The target is a bacterial carboxymuconolactone decarboxylase-like domain-containing protein.

Target sequence: MARIPLVTREAIPESEQGAYDAFMESRGGRPNVGPYSLVAHMPEMAQRLESLRTYIRAEESLPQKLQELVMISVASEMGCAFIWYAHAAAARDIGVRGDIIDNLREQKALTGLDADDQLVVNFTRELLQNRKVSQATFDAASSRFGQRGTMTLTNLIACYAVLAYNMNTYELEAPEHPTEKGLPQ

Starting binder: GSIIPSPEQVEEILDAALAYAKRQGVEVDEEEANKLRAEIVKLFARSGEEALKFDAKQLADHVLVSHYFP

Co-folded model of the target and the binder:
Amino acid sequence: MARIPLVTREAIPESEQGAYDAFMESRGGRPNVGPYSLVAHMPEMAQRLESLRTYIRAEESLPQKLQELVMISVASEMGCAFIWYAHAAAARDIGVRGDIIDNLREQKALTGLDADDQLVVNFTRELLQNRKVSQATFDAASSRFGQRGTMTLTNLIACYAVLAYNMNTYELEAPEHPTEKGLPQ
Amino acid sequence: GSIIPSPEQVEEILDAALAYAKRQGVEVDEEEANKLRAEIVKLFARSGEEALKFDAKQLADHVLVSHYFP
């Protein structure tokens, strides 16, 4: 059970209930599943986080397959079960090989990846583990994706780290019936 | 190969998804339910026989999470 109650409209201060209603409508559904069940307690913040996330996810400078690799790398590095289950399944759906998913789950070295796949995983691991990206990895990202793509990659990692921090702080429960093997421990 | 699920399979998975949403304090209206039906069909088209390895609750959880948190 999460450390914060499920969000309800009644729990939102009256002055913010309009923002809550707009956020719920903009999502086309109910944010009570996943990280938005947490952040919707502050609906102005939730809207800004979702707006940034959708903008970054739409960036053409970083292809969707590479974005899935980044997101499952973030989930594994940060120990976030919810992001892991959601995006490991999404990665498999769009053709990421099972052995790649397995090695990311176990935080093992990846072999047999093309250069782009290896680059985004290396970038993600360096940034999260070392809080800095090495000159070599930066140069490779800048050369391959340009300034815009490198900024997109950085902020994709950041967006999903924000979600992971919220879920880890409030101990949001993983999906009840996952289709993917879970993170270690 | 791609699989077209039967109407009965789609509704079983949808019922599991609605039950899960209800346990989370959420009611799903018919418009949203239709979107979820479409997502269930797409899952079978993408995953083919792999989808048959999972029960309705697993597929429901997957569809809900994918639909709301892409």

All structures and outcomes here were computed from models of the interface, not measured.

The first mutant put aspartate in place of the binder's Val28 and leucine in place of Lys57, and predicted binding was unchanged. The loop valine had only grazed target Arg30, and aspartate found no lasting partner. On helix 4, leucine lay against target His177 as lysine had, suggesting that this contact needed no charge. The starting design remained the running best.

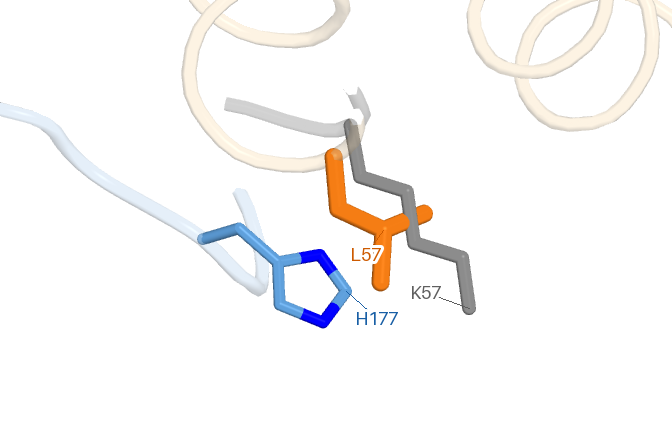
Leucine in place of Lys57 beside target His177, with the old side chain gray, the new one orange and the target blue. Throughout, dashed lines are the polar contacts of just the one model drawn; the description keeps to bonds found in a majority of the models.

Arginine in place of Ser47, on helix 2, improved predicted binding. Serine had hardly reached target Asp93. Arginine formed salt bridges with the target's Asp93 and Glu180, hydrogen-bonded to the backbone of Ala89 and rested against Arg92. These gains apparently outweighed both the like charge of Arg92 and the loss of binder Arg46's bridge to Asp93. The edit was carried forward.

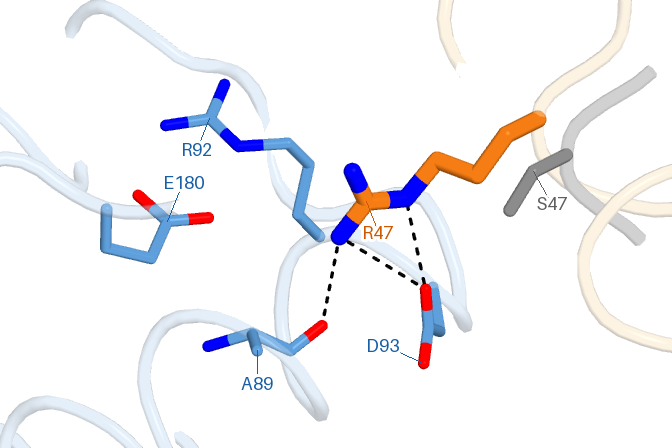
Arginine in place of Ser47, with target Ala89, Arg92, Asp93 and Glu180.

With arginine in place of Val26, in a binder loop, predicted binding stayed about the same. Valine had touched target Pro31, and arginine touched both Pro31 and Asn32. The longer side chain found no acidic partner, which may be why its reach added little. Valine stayed.

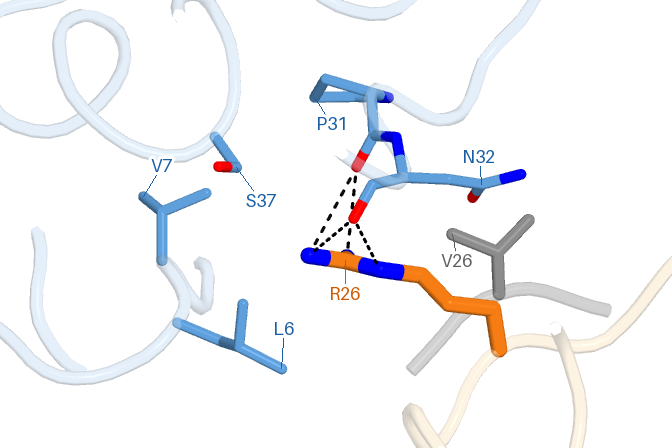
Arginine in place of Val26, near target residues including Pro31 and Asn32.

Leucine in place of Gln58, on helix 4, was strongly disfavored by the calculation. Glutamine had leaned on target His177 and hydrogen-bonded to the backbone of Pro178. The mutant could not be placed reliably on the target, so there were no new contacts to compare. A branched, nonpolar side chain may have been a poor neighbor for that polar backbone.

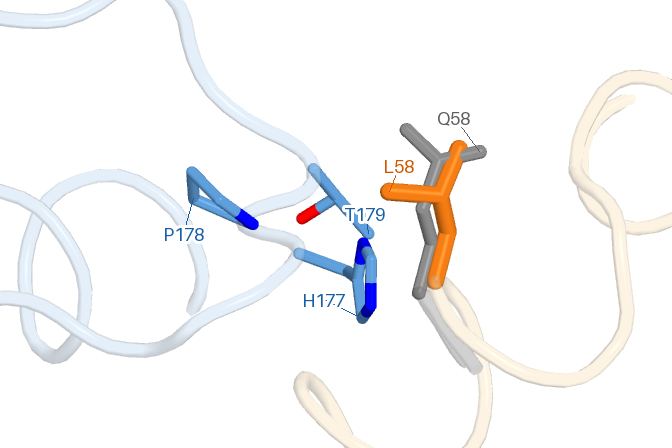
Leucine in place of Gln58, with target His177, Pro178 and Thr179.

The calculation was indifferent to tyrosine in place of Phe54. Either ring at this loop position sat against target Thr179, and the added hydroxyl made no new bond. Binder His62 stopped packing against that threonine, at no evident cost. The running best kept phenylalanine.

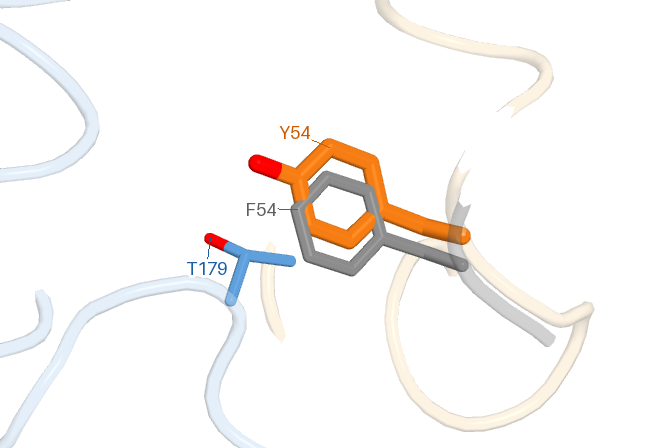
Tyrosine in place of Phe54, beside target Thr179.

Glutamate in place of His67, on helix 4, left predicted binding unchanged and was not kept. A glancing contact with target Arg30 became a hydrogen bond from the binder's backbone, but no salt bridge formed. Binder Arg46 regained its bridge to target Asp93, while contacts with the target's Tyr36, Arg57 and Thr179 were lost, so the changes may have cancelled out.

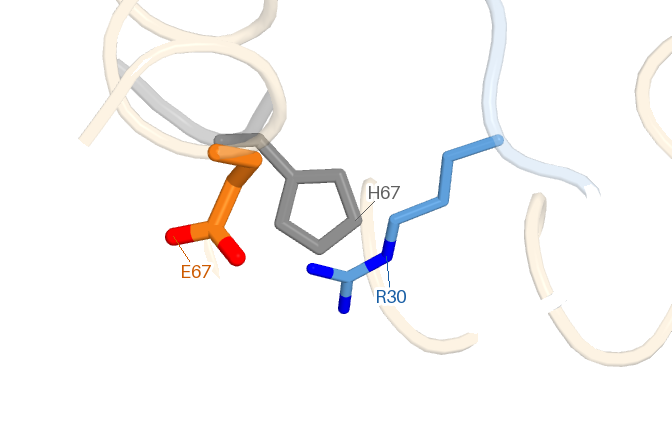
Glutamate in place of His67, beside target Arg30.

Predicted binding was greatly reduced by isoleucine in place of His62, also on helix 4. Histidine had fitted against the target's Ala89 and Thr179 and hydrogen-bonded to Asp93 and Thr179. Isoleucine, with no polar group, kept only the packing against Thr179. Binder Arg47 also lost its hold on target Ala89 and Arg92, suggesting that the histidine helped organize this whole patch.

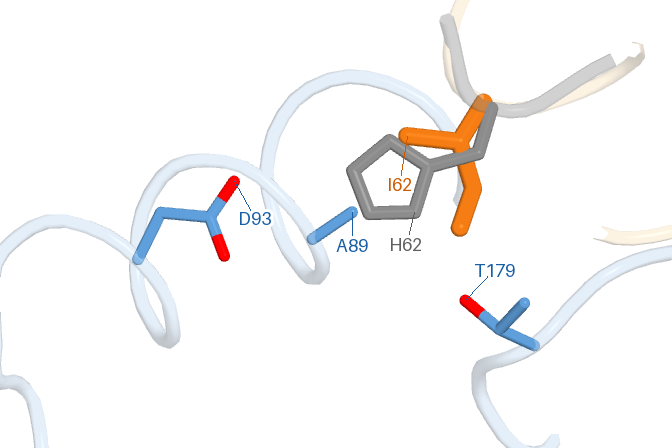
Isoleucine in place of His62, with target Ala89, Asp93 and Thr179.

The calculation heavily disfavored tryptophan in place of the binder's Arg47. The indole hydrogen-bonded to target Asp93 and touched Thr179, but both of arginine's salt bridges and its bond to target Ala89 were gone. Binder His62 also lost its bond to Asp93. A bulky neutral ring seemed a poor substitute for a flexible cation between two carboxylates, even with binder Arg46 bridging to Asp93 again.

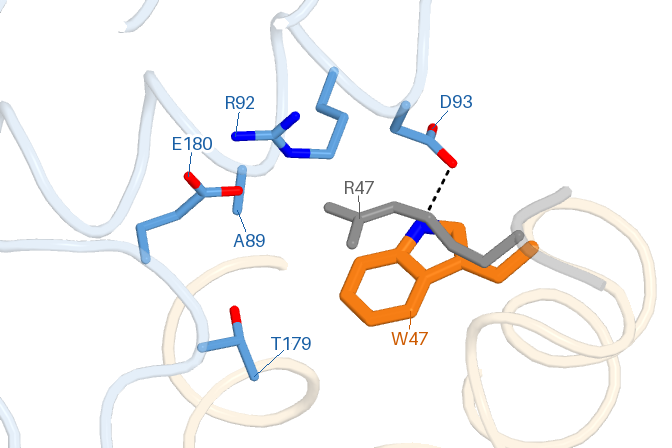
Tryptophan in place of Arg47, with target Ala89, Arg92, Asp93, Thr179 and Glu180.

Leucine in place of Ala21, on helix 1, was favored by the calculation. Alanine had made no consistent contact, whereas leucine reached target Pro31, whose ring offers a small nonpolar surface. That packing probably explained the gain, which came despite a lost backbone hydrogen bond from binder Pro70 to target Arg57. Leu21 joined Arg47 in the running best.

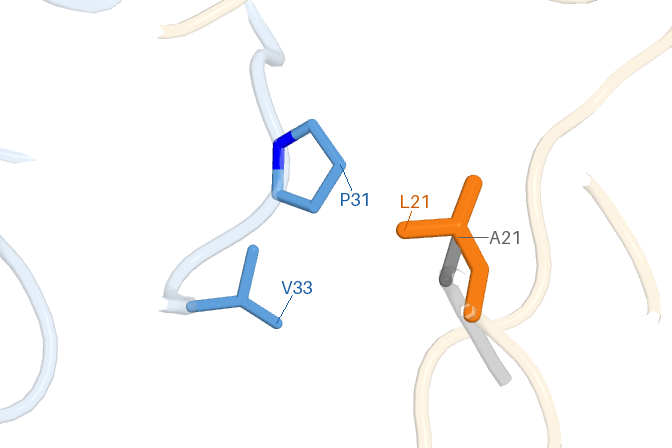
Leucine in place of Ala21, with target Pro31 and Val33.

The next mutant combined isoleucine in place of Gln58 with glutamate in place of Tyr68, and predicted binding fell sharply. On helix 4, glutamine had engaged the target's His177 and Pro178, while tyrosine had covered its Arg30 and Pro31. No trustworthy arrangement of the complex emerged. The earlier leucine mutant cast suspicion on position 58, but the two edits could not be separated.

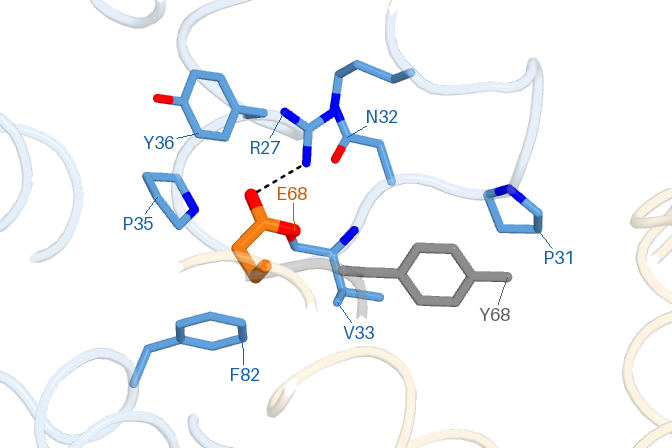
Glutamate in place of Tyr68, among target residues including Arg27, Pro31 and Val33.

Proline in place of Asp61 reduced predicted binding by a wide margin. Aspartate had hydrogen-bonded to the backbone of target Glu176 and His177, whereas proline merely touched Pro175. Binder Gln58 lost its bond to target Pro178, and binder Leu21 left target Pro31, although binder Phe69 gained packing. Proline lacks an amide hydrogen and may have distorted helix 4, which would fit such widespread changes.

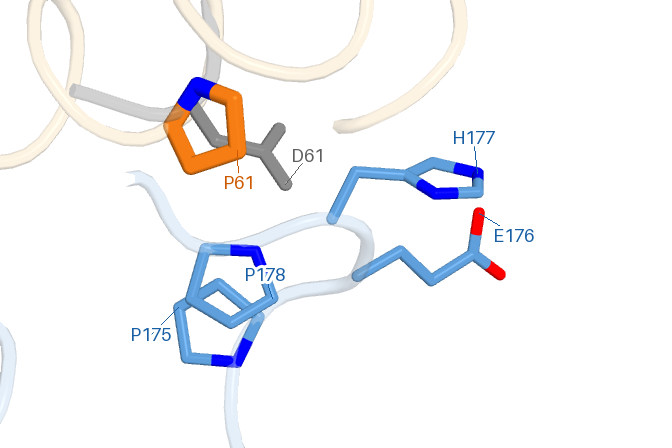
Proline in place of Asp61, with target Pro175, Glu176, His177 and Pro178.

Together, arginine in place of His62 and leucine in place of Phe69 were disfavored by the calculation. Arginine formed a salt bridge with target Asp93 and touched Ala89, but gave up histidine's contacts with Thr179. In the binder's tail, phenylalanine had spanned target Val33 through Tyr36 as well as Phe82, and leucine retained only Phe82. Binder Arg47 also lost its bond to target Ala89. Either edit could have been responsible, and neither was kept.

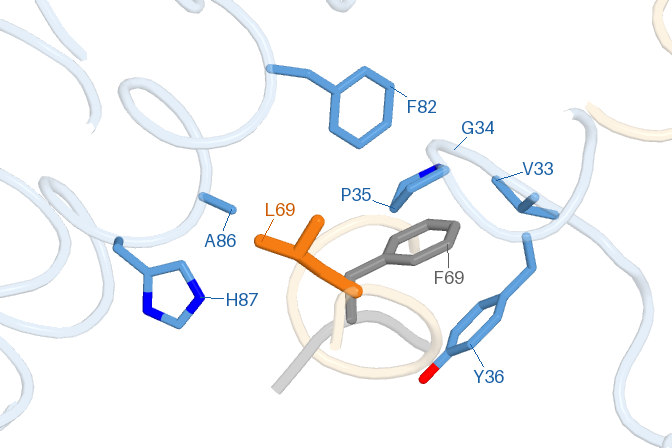
Leucine in place of Phe69, among target residues including Val33, Pro35, Tyr36 and Phe82.

With methionine in place of Asp61 and leucine in place of Val65, predicted binding improved. Methionine traded aspartate's hydrogen bonds for packing along the target's Pro175, Glu176 and His177. One turn along helix 4, valine had touched only target Ala86 in the running best, while leucine also reached Phe82, Tyr85 and Pro175. The pair plausibly filled out a shared hydrophobic patch, though neither edit was tested alone. Both were carried forward.

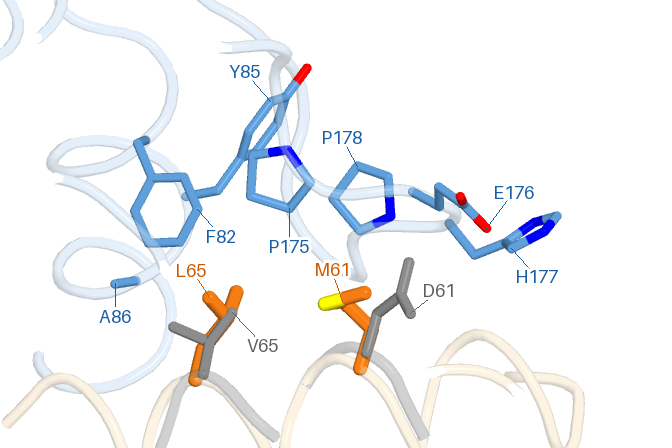
Methionine in place of Asp61 and leucine in place of Val65, with target Phe82, Tyr85, Ala86 and Pro175 through Pro178.

Tryptophan in place of the binder's His62 reduced predicted binding. The larger ring still contacted the target's Ala89 and Thr179 and hydrogen-bonded to Asp93, but the hydrogen bond to Thr179 disappeared. Among other shifts, binder Arg47 lost its bond to target Ala89. Every mutant that replaced His62 shared those two losses, suggesting that the compact ring with two nitrogens suited this site especially well.

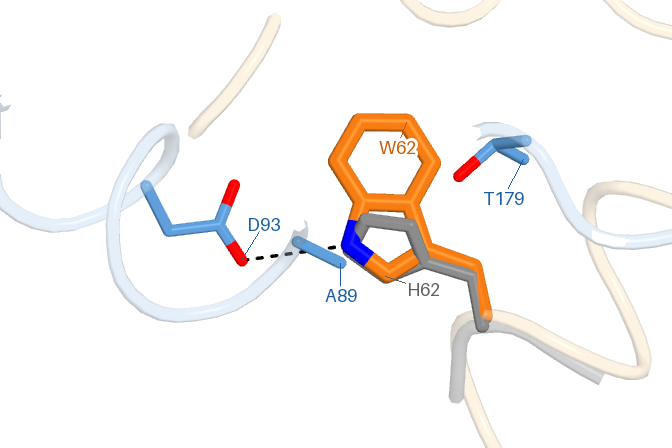
Tryptophan in place of His62, with target Ala89, Asp93 and Thr179.

Lysine in place of the binder's Gln58 was neither favored nor disfavored by the calculation. It preserved the packing against target His177 but dropped the hydrogen bond to Pro178, so that bond was dispensable, at least in this design. The trouble with leucine, and perhaps isoleucine, more likely came from branching or from lacking a polar tip. Glutamine was retained.

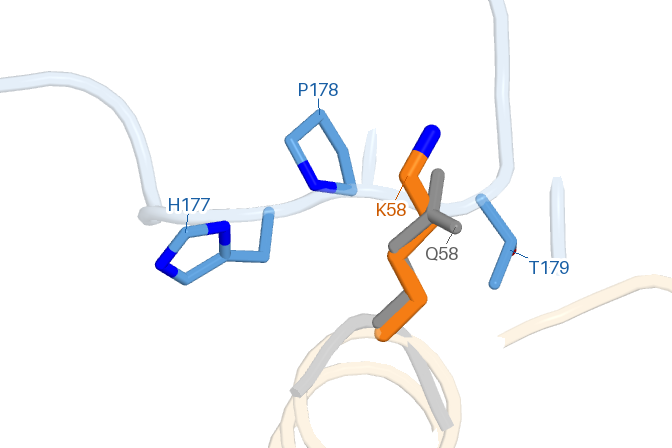
Lysine in place of Gln58, with target His177, Pro178 and Thr179.

Predicted binding held steady with serine in place of Arg46, on helix 2. Both side chains only brushed target Asp93. With binder Arg47 supplying the salt bridge there, Arg46 apparently had little left to contribute. The edit was not adopted.

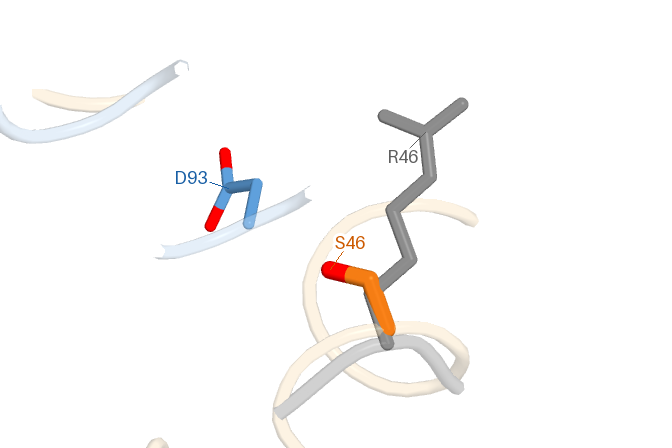
Serine in place of Arg46, beside target Asp93.

The best design overall carried Leu21, Arg47, Met61 and Leu65, and its predicted binding was greatly improved over the start, with a confidently modelled interface.

Final binder: GSIIPSPEQVEEILDAALAYLKRQGVEVDEEEANKLRAEIVKLFARRGEEALKFDAKQLAMHVLLSHYFP

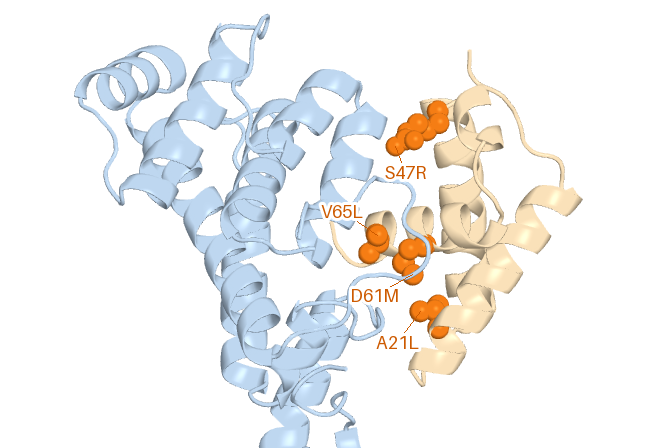
The whole final complex, with the target pale blue, the binder pale orange and the side chains that differ from the start as orange spheres.

For this target, the predictions favored a specific polar pair on the binder: arginine at 47 to bridge the target's Asp93 and Glu180, and histidine at 62 to hydrogen-bond to its Asp93 and Thr179. They also favored nonpolar side chains with enough reach, namely leucine at 21 against target Pro31, and methionine at 61 together with leucine at 65 over the target's Phe82, Tyr85, Ala86 and Pro175 through His177. Binder position 58 did best with a long, polar-tipped side chain such as glutamine or lysine. The aromatics at 68 and 69 seemed worth keeping, although each was changed only alongside another edit.

The edits tried at binder positions 26, 28, 46, 54, 57 and 67 made little computed difference. The predictions argued against proline at 61, branched hydrophobic residues at 58, tryptophan at 47, and giving up the histidine at 62.